Mutations in a minibinder against a Chromobacterium DUF4440 protein

The target, a DUF4440 domain-containing protein from Chromobacterium: MTPSFLATGNLLPLLQQMEQTLHQPAARADAALLEHWLDDDFREIGRSGRQYDKAAIIAALLRENPDASAATHSSDYRLTLLAEDIALLTYRSAHAQADGALSGHALRSSIWKRVNGAWRLAFHQGTPACAAPTNF

The starting minibinder, 67 residues long: SLAREKYRELRKDLVVAKHVISNMIAQEKGLSQGEARRLHRKITAMTDEEFLRLLRRQQRAAERALQ

Predicted complex (target, then binder):
Amino acid sequence: MTPSFLATGNLLPLLQQMEQTLHQPAARADAALLEHWLDDDFREIGRSGRQYDKAAIIAALLRENPDASAATHSSDYRLTLLAEDIALLTYRSAHAQADGALSGHALRSSIWKRVNGAWRLAFHQGTPACAAPTNF
Amino acid sequence: SLAREKYRELRKDLVVAKHVISNMIAQEKGLSQGEARRLHRKITAMTDEEFLRLLRRQQRAAERALQ
């Protein structure tokens, strides 16, 4: 059987926009949206190595102070189809400080899973990283 | 087209689509925080029929931008 996967470029803008929407304070403060959009078996490994299940991550997000949240900068998005309905999305993130400097650099991985025709976030991991390397 | 495929996927989950479209419009127009909150409330309060009309307009605009 020859597998017939859609080209990864066709899904990248969609999954990137979904990921970036979850960076926004409005989404992170919306328990009903998070319950809907995260897979029931969602797991996250934070930058510290702490592990979260779905209930724990929603509780943690609802405790954030949206007025104190630094803006999220993200770049270098890549999409890899692991299967027809399973996508690995990787990217670089950082926090934009008041003076415009970027801090808190991380490499991020998300697994998006299509369930009943709709995409759900199934896994997220952040790993502390240096600023993007030079090309010397 | 990438626009056609993106909007086809968004139609499959209007709860998510409302949030994605709200964020996309706020970014495209450079809305202030208050303006973005008002837009978000307006879009999430739409009936599915009202939102699908907005989504069709957004798709047509995206397709014209690719010409």

The site was mostly helical, combining the target's nonpolar Leu14, Met18, Leu33 and Trp37 with its polar Asn10, Gln17 and His36, and it extended to the stretch from Arg114 to Arg120. The binder met it with its first two helices and their connecting loop. All structures and binding effects here were computed, not measured. Each variant was built on and compared with the template, the best design so far, which initially was the starting sequence.

Variant 1. Mutating binder Lys12 to Glu and Asn23 to Glu was predicted to give a far looser binder. Lys12, in helix 1, had touched target Gly117 near the like-charged Arg114, while Asn23, in helix 2, had rested against target Gln24. Glutamate might have complemented the arginine, but no reliable complex emerged, and neither mutation could be blamed alone. The template was kept.

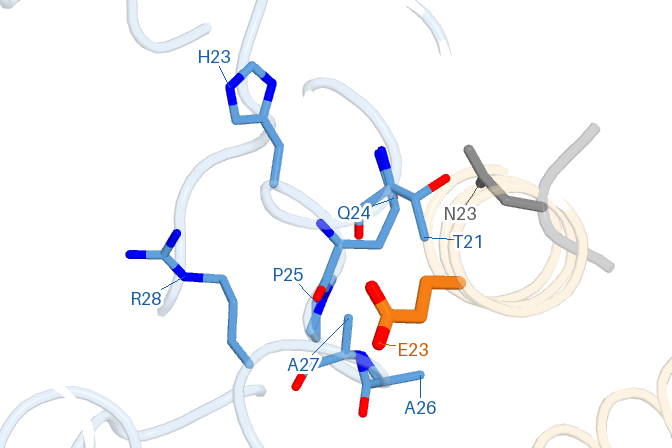
Asn23 to Glu overlaid on the template's pose near target Thr21 and Gln24, with the old side chain gray, the new one orange and target residues blue. Throughout, dashed lines are the polar contacts of just the one model drawn; the text follows the consensus of the predictions, so the two can differ.

Variant 2. What Glu9 to Trp and Asn23 to Leu did was sharply reduce predicted binding. Binder Glu9, in helix 1, had touched target Leu14, formed a salt bridge with Arg114 and hydrogen-bonded to Trp119. Bulky, uncharged tryptophan may have fitted poorly there, though leucine also removed a polar group beside target Gln24. The binder's placement became uncertain, and both mutations were dropped.

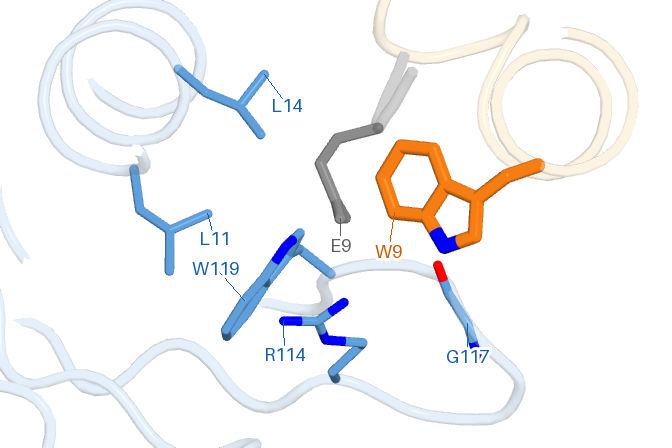
Glu9 to Trp on the template's pose, beside target Leu14, Arg114 and Trp119.

Variant 3. The Asp13 to Ser variant's modelled grip was far looser than before. From the binder's connecting loop, Asp13 had hydrogen-bonded to target His36, touched Ala118 and paired with the positive Arg120. Serine, shorter and neutral, probably could not span these partners. No dependable pose was found, and aspartate stayed.

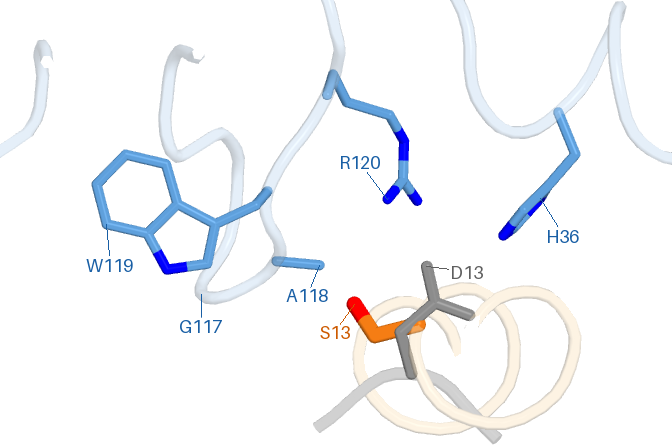
Asp13 to Ser on the template's pose, near target His36, Ala118 and Arg120.

Variant 4. Once Asp13 to His was in the sequence, predicted affinity was much lower. Histidine can form hydrogen bonds, but its ring apparently could not replace a compact carboxylate between target His36 and Arg120. The bound arrangement was unresolved, and the template stood.

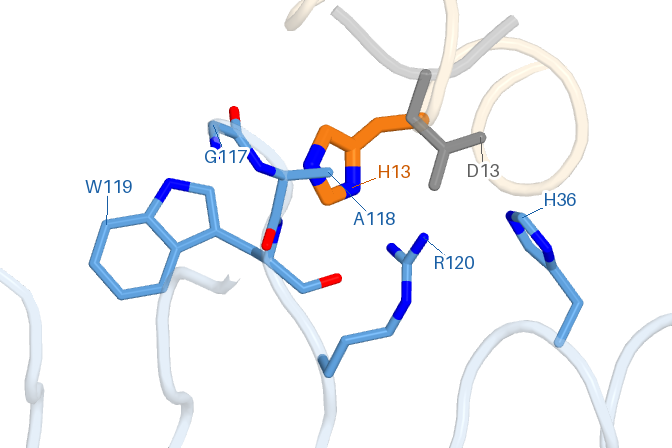
Asp13 to His overlaid on the template, with target His36 and Arg120.

Variant 5. With Asp13 to Tyr, computed binding suffered heavily. No trustworthy complex showed where the ring went, but it may have crowded target His36 and Ala118. Since small serine had also fared badly, losing aspartate's charge and geometry seemed a better explanation than bulk alone. Tyrosine was not kept.

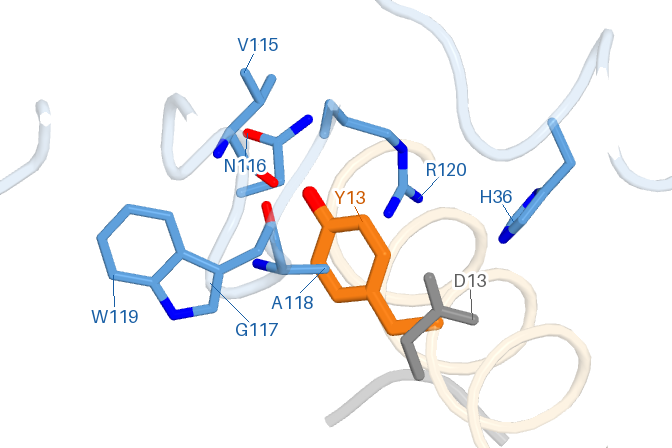
Asp13 to Tyr on the template's pose, near target His36, Ala118 and Arg120.

Variant 6. When Val20 to Gly was made, the binder was expected to bind far worse. Valine, in helix 2, had nestled against target Met18 and Trp37. Glycine offers no side chain to cover such a nonpolar patch and also tends to destabilize helices. Either effect could explain why the binder had no convincing placement, and valine remained.

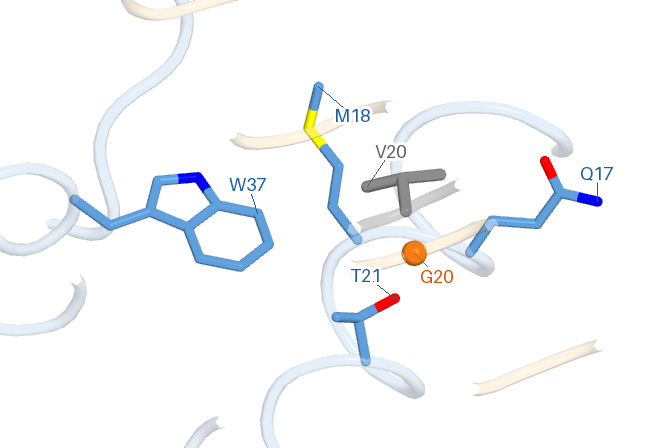
Val20 to Gly overlaid on the template, facing target Met18 and Trp37.

Variant 7. Leu2 to Asn made a much looser binder than the template in the prediction. Leu2, at the start of helix 1, had leaned on target Asn10, whereas the variant could not be positioned reliably. That modest contact did not readily explain so large a loss. The mutation was discarded.

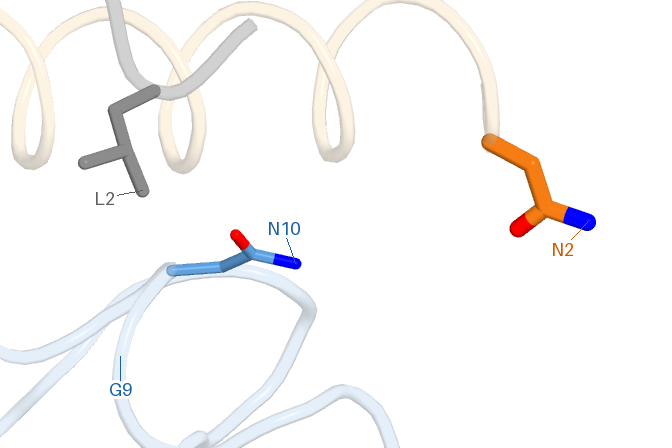
Leu2 to Asn on the template's pose, beside target Gly9 and Asn10.

Variant 8. The effect of Leu2 to Tyr with Leu10 to Arg was a steep drop in modelled binding. These helix 1 leucines had contacted target Asn10 and Leu14, respectively. Bringing a charge against nonpolar Leu14 was plausibly costly, but tyrosine's share was unknown, and there was no credible complex to inspect. Neither mutation advanced.

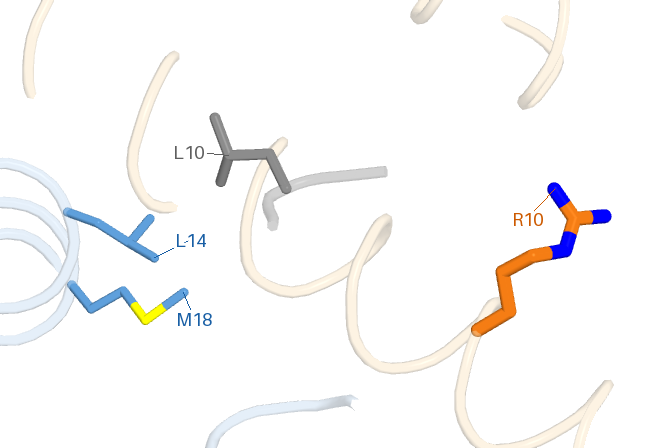
Leu10 to Arg overlaid on the template, near target Leu14 and Met18.

Variant 9. With Val15 to Ile and Glu63 to Arg, the predicted grip was far looser. Binder Val15, in helix 2, had lain against target His36, but isoleucine held no consistent contact. In helix 4, Arg63 grazed target Thr127 and Pro128, whereas glutamate had had no regular partner. The binder shifted, losing hydrogen bonds to target Gln17 and Trp119 and its contact with Ala118. Either mutation could have driven the move, and both were dropped.

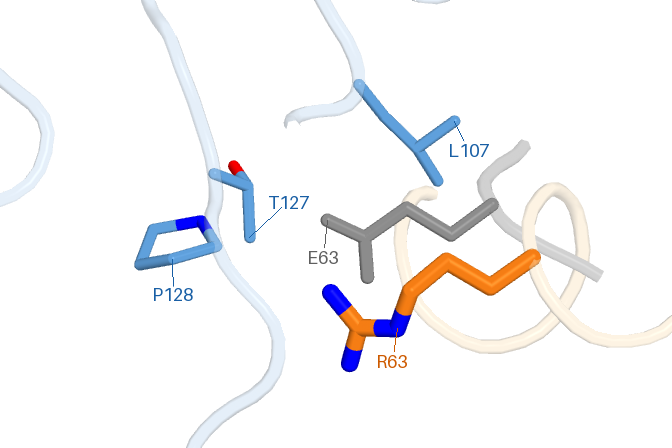
Glu63 to Arg near target Thr127 and Pro128, with the old binder laid onto the new pose.

Variant 10. Once Lys6 to Arg and Leu66 to Glu were in the sequence, predicted affinity was higher. Lys6, in helix 1, had touched target Leu14 and hydrogen-bonded to Gln17; arginine lay against target Asn10 instead. Binder Met24 now reached Gln17, while binder Glu9 lost its hydrogen bond to target Trp119. Position 66, in helix 4, had no lasting target contact before or after. This exchange of contacts did not clearly explain the gain, and neither mutation could take sole credit. The pair entered the template.

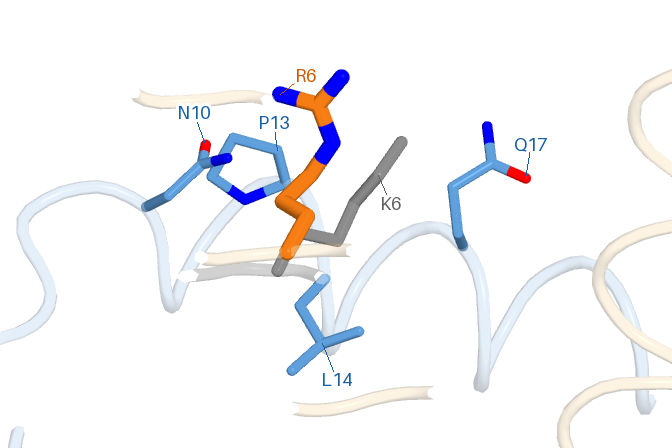
Lys6 to Arg among target Asn10, Pro13, Leu14 and Gln17.

Variant 11. With Arg6 to Phe, computed binding improved. Where arginine had contacted target Asn10, the ring settled against target Pro13, Leu14 and Gln17, and binder Glu5 regained the contact and hydrogen bond it had made with Asn10 in the starting design. Proline, leucine and the carbon stem of glutamine offer a largely nonpolar surface, which likely suited an aromatic ring better than a flexible, charged chain. Phe6 joined Glu66 in the template.

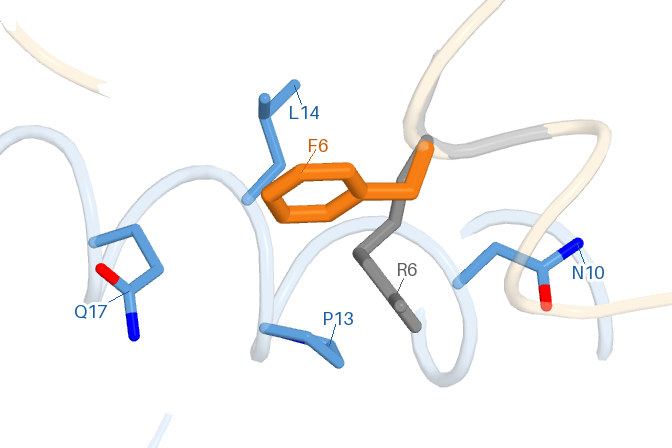
Arg6 to Phe beside target Asn10, Pro13, Leu14 and Gln17.

Variant 12. When Asp13 to Pro and His19 to Met were made, the binder was predicted to bind much worse. In this template, Asp13 had still engaged target His36 and Ala118, though without the Arg120 salt bridge. His19, in helix 2, had hydrogen-bonded to target Asp30 and rested on Leu33. Both replacements removed hydrogen-bonding groups, and proline may also have distorted the loop. No reliable pose remained, and the template was retained.

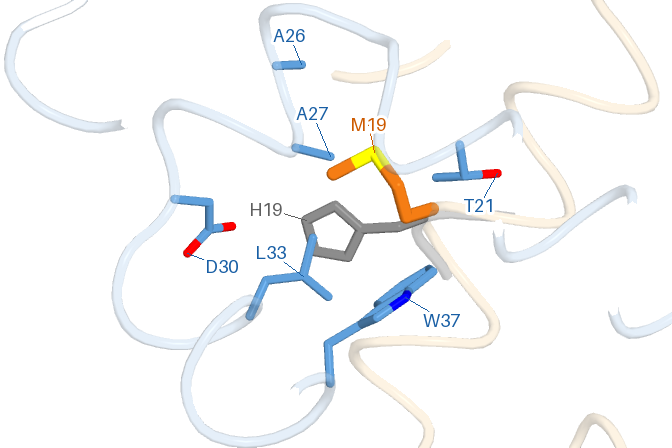
His19 to Met near target Asp30, Leu33 and Trp37.

Variant 13. Leu2 to Asp with Glu5 to Met made the modelled binder neither appreciably tighter nor looser. Asp2 stayed against target Asn10 and hydrogen-bonded to it, while Met5 left Asn10 for target Leu11. Binder Glu9 recovered its bond to target Trp119, and binder Val20 lost contact with target Thr21. The trades may have cancelled, and the template stayed. Position 2 could thus accept a polar residue here, although asparagine had fared badly in the starting design.

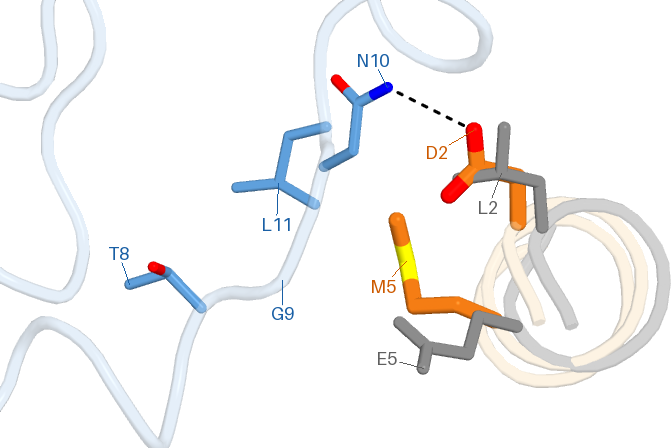
Leu2 to Asp and Glu5 to Met, with target Asn10 and Leu11.

Variant 14. What Val20 to Arg and Asn23 to Leu did was greatly reduce expected binding. Val20 had fitted among target Met18, Thr21 and Trp37, with Asn23 against target Thr21 and Gln24. The variant's position was uncertain, but a long, charged arginine probably suited that mostly nonpolar patch poorly. Leucine, never tested alone, may also have contributed. Both were set aside.

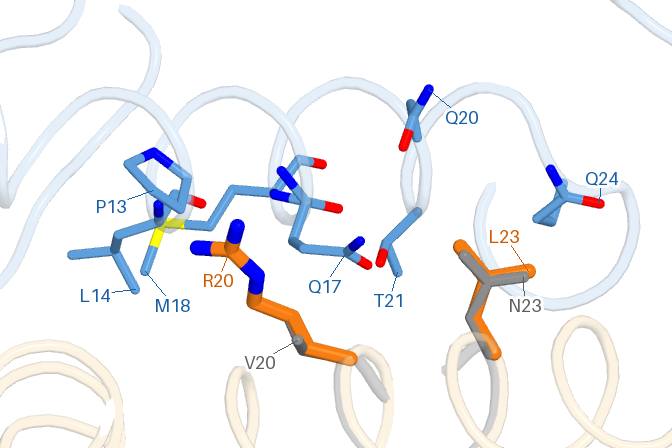
Val20 to Arg and Asn23 to Leu on the template's pose, near target Met18, Thr21 and Gln24.

Variant 15. The variant carrying Leu10 to Ile and Asp13 to Met had a far looser computed grip. Isoleucine, which branches nearer the backbone, only brushed target Leu14, where leucine had sat against it. Methionine still touched target His36 but lacked aspartate's hydrogen bond and its contact with Ala118. New hydrogen bonds from binder Gln27 to target Gln17 and Gln20 apparently did not compensate, and the template stood.

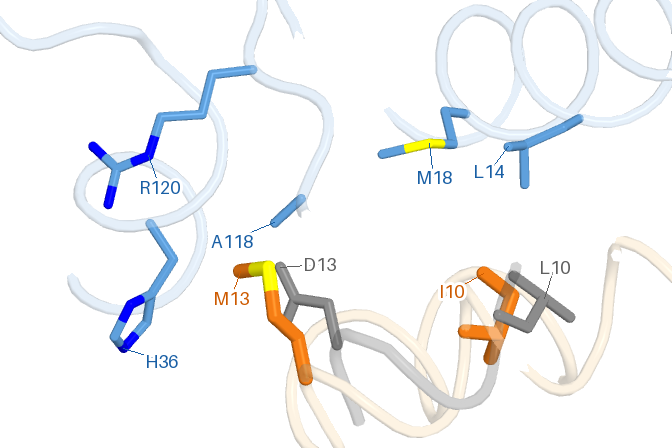
Leu10 to Ile and Asp13 to Met, with target Leu14, His36 and Ala118.

Variant 16. Once Leu10 to Lys was in place, predicted affinity was far lower. Leucine's contact with target Leu14 gave way to an unresolved complex. This lone mutation supported the inference from the earlier arginine variant that a positive charge was poorly tolerated against this nonpolar surface. Leucine stayed.

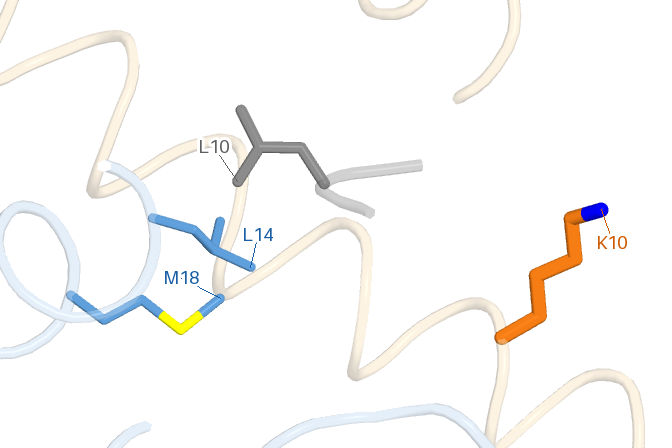
Leu10 to Lys overlaid on the template, facing target Leu14 and Met18.

Variant 17. With Glu9 to Gln and Lys12 to Asn, modelled binding was essentially unaffected. Gln9 kept the contact with target Leu14 and added hydrogen bonds to Arg114 and Trp119. Asn12 remained against target Gly117 and bonded to its backbone. Meanwhile, binder Glu5 lost its hydrogen bond to target Asn10, and binder Val20 its contact with target Thr21. Those losses, or competition from water, may have offset the new bonds. The template was unchanged.

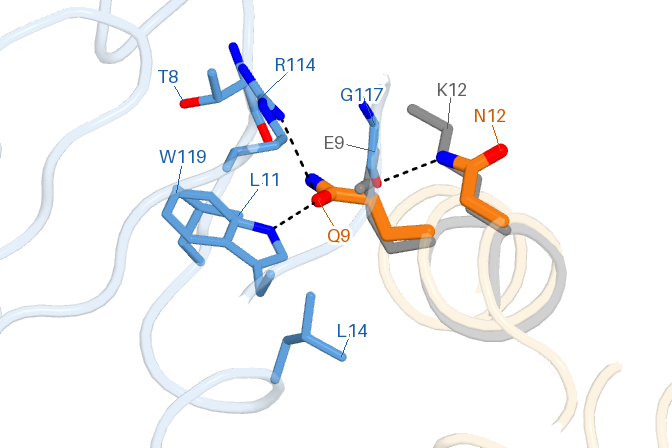
Glu9 to Gln and Lys12 to Asn, near target Leu14, Arg114, Gly117 and Trp119.

The best design was variant 11, which differed from the start by Lys6 to Phe and Leu66 to Glu. It was predicted to bind far better than the start, with a confidently modelled interface.

Its sequence: SLAREFYRELRKDLVVAKHVISNMIAQEKGLSQGEARRLHRKITAMTDEEFLRLLRRQQRAAERAEQ

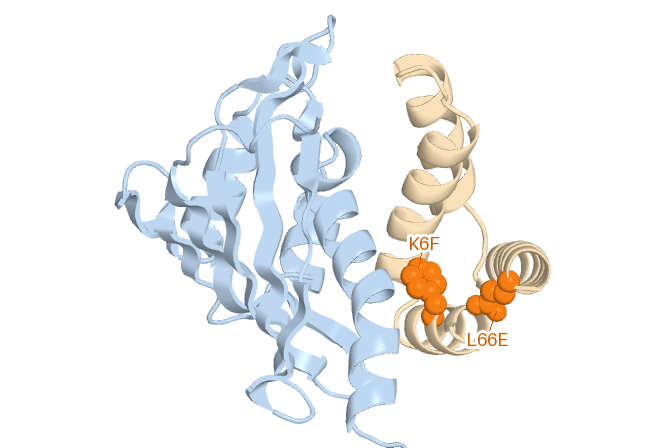
The final complex, with the target pale blue, the binder pale orange and the changed side chains, Phe6 and Glu66, as orange spheres.

Against this target, the predictions favored nonpolar side chains over the helical surface: binder Phe6 against target Pro13, Leu14 and Gln17, binder Leu10 against target Leu14, and binder Val20 against target Met18 and Trp37. They also favored aspartate at loop position 13, hydrogen-bonded to target His36. Binder Val15, Val16, His19 and Asn23 extended the interface, though none was mutated alone. Binder positions 2, 5, 9 and 12 accepted certain paired replacements that kept them in touch with the target, but added hydrogen bonds brought no clear gain. The predictions argued against replacing Asp13, placing a positive charge at position 10, using asparagine at position 2, and using glycine, or probably arginine, at position 20.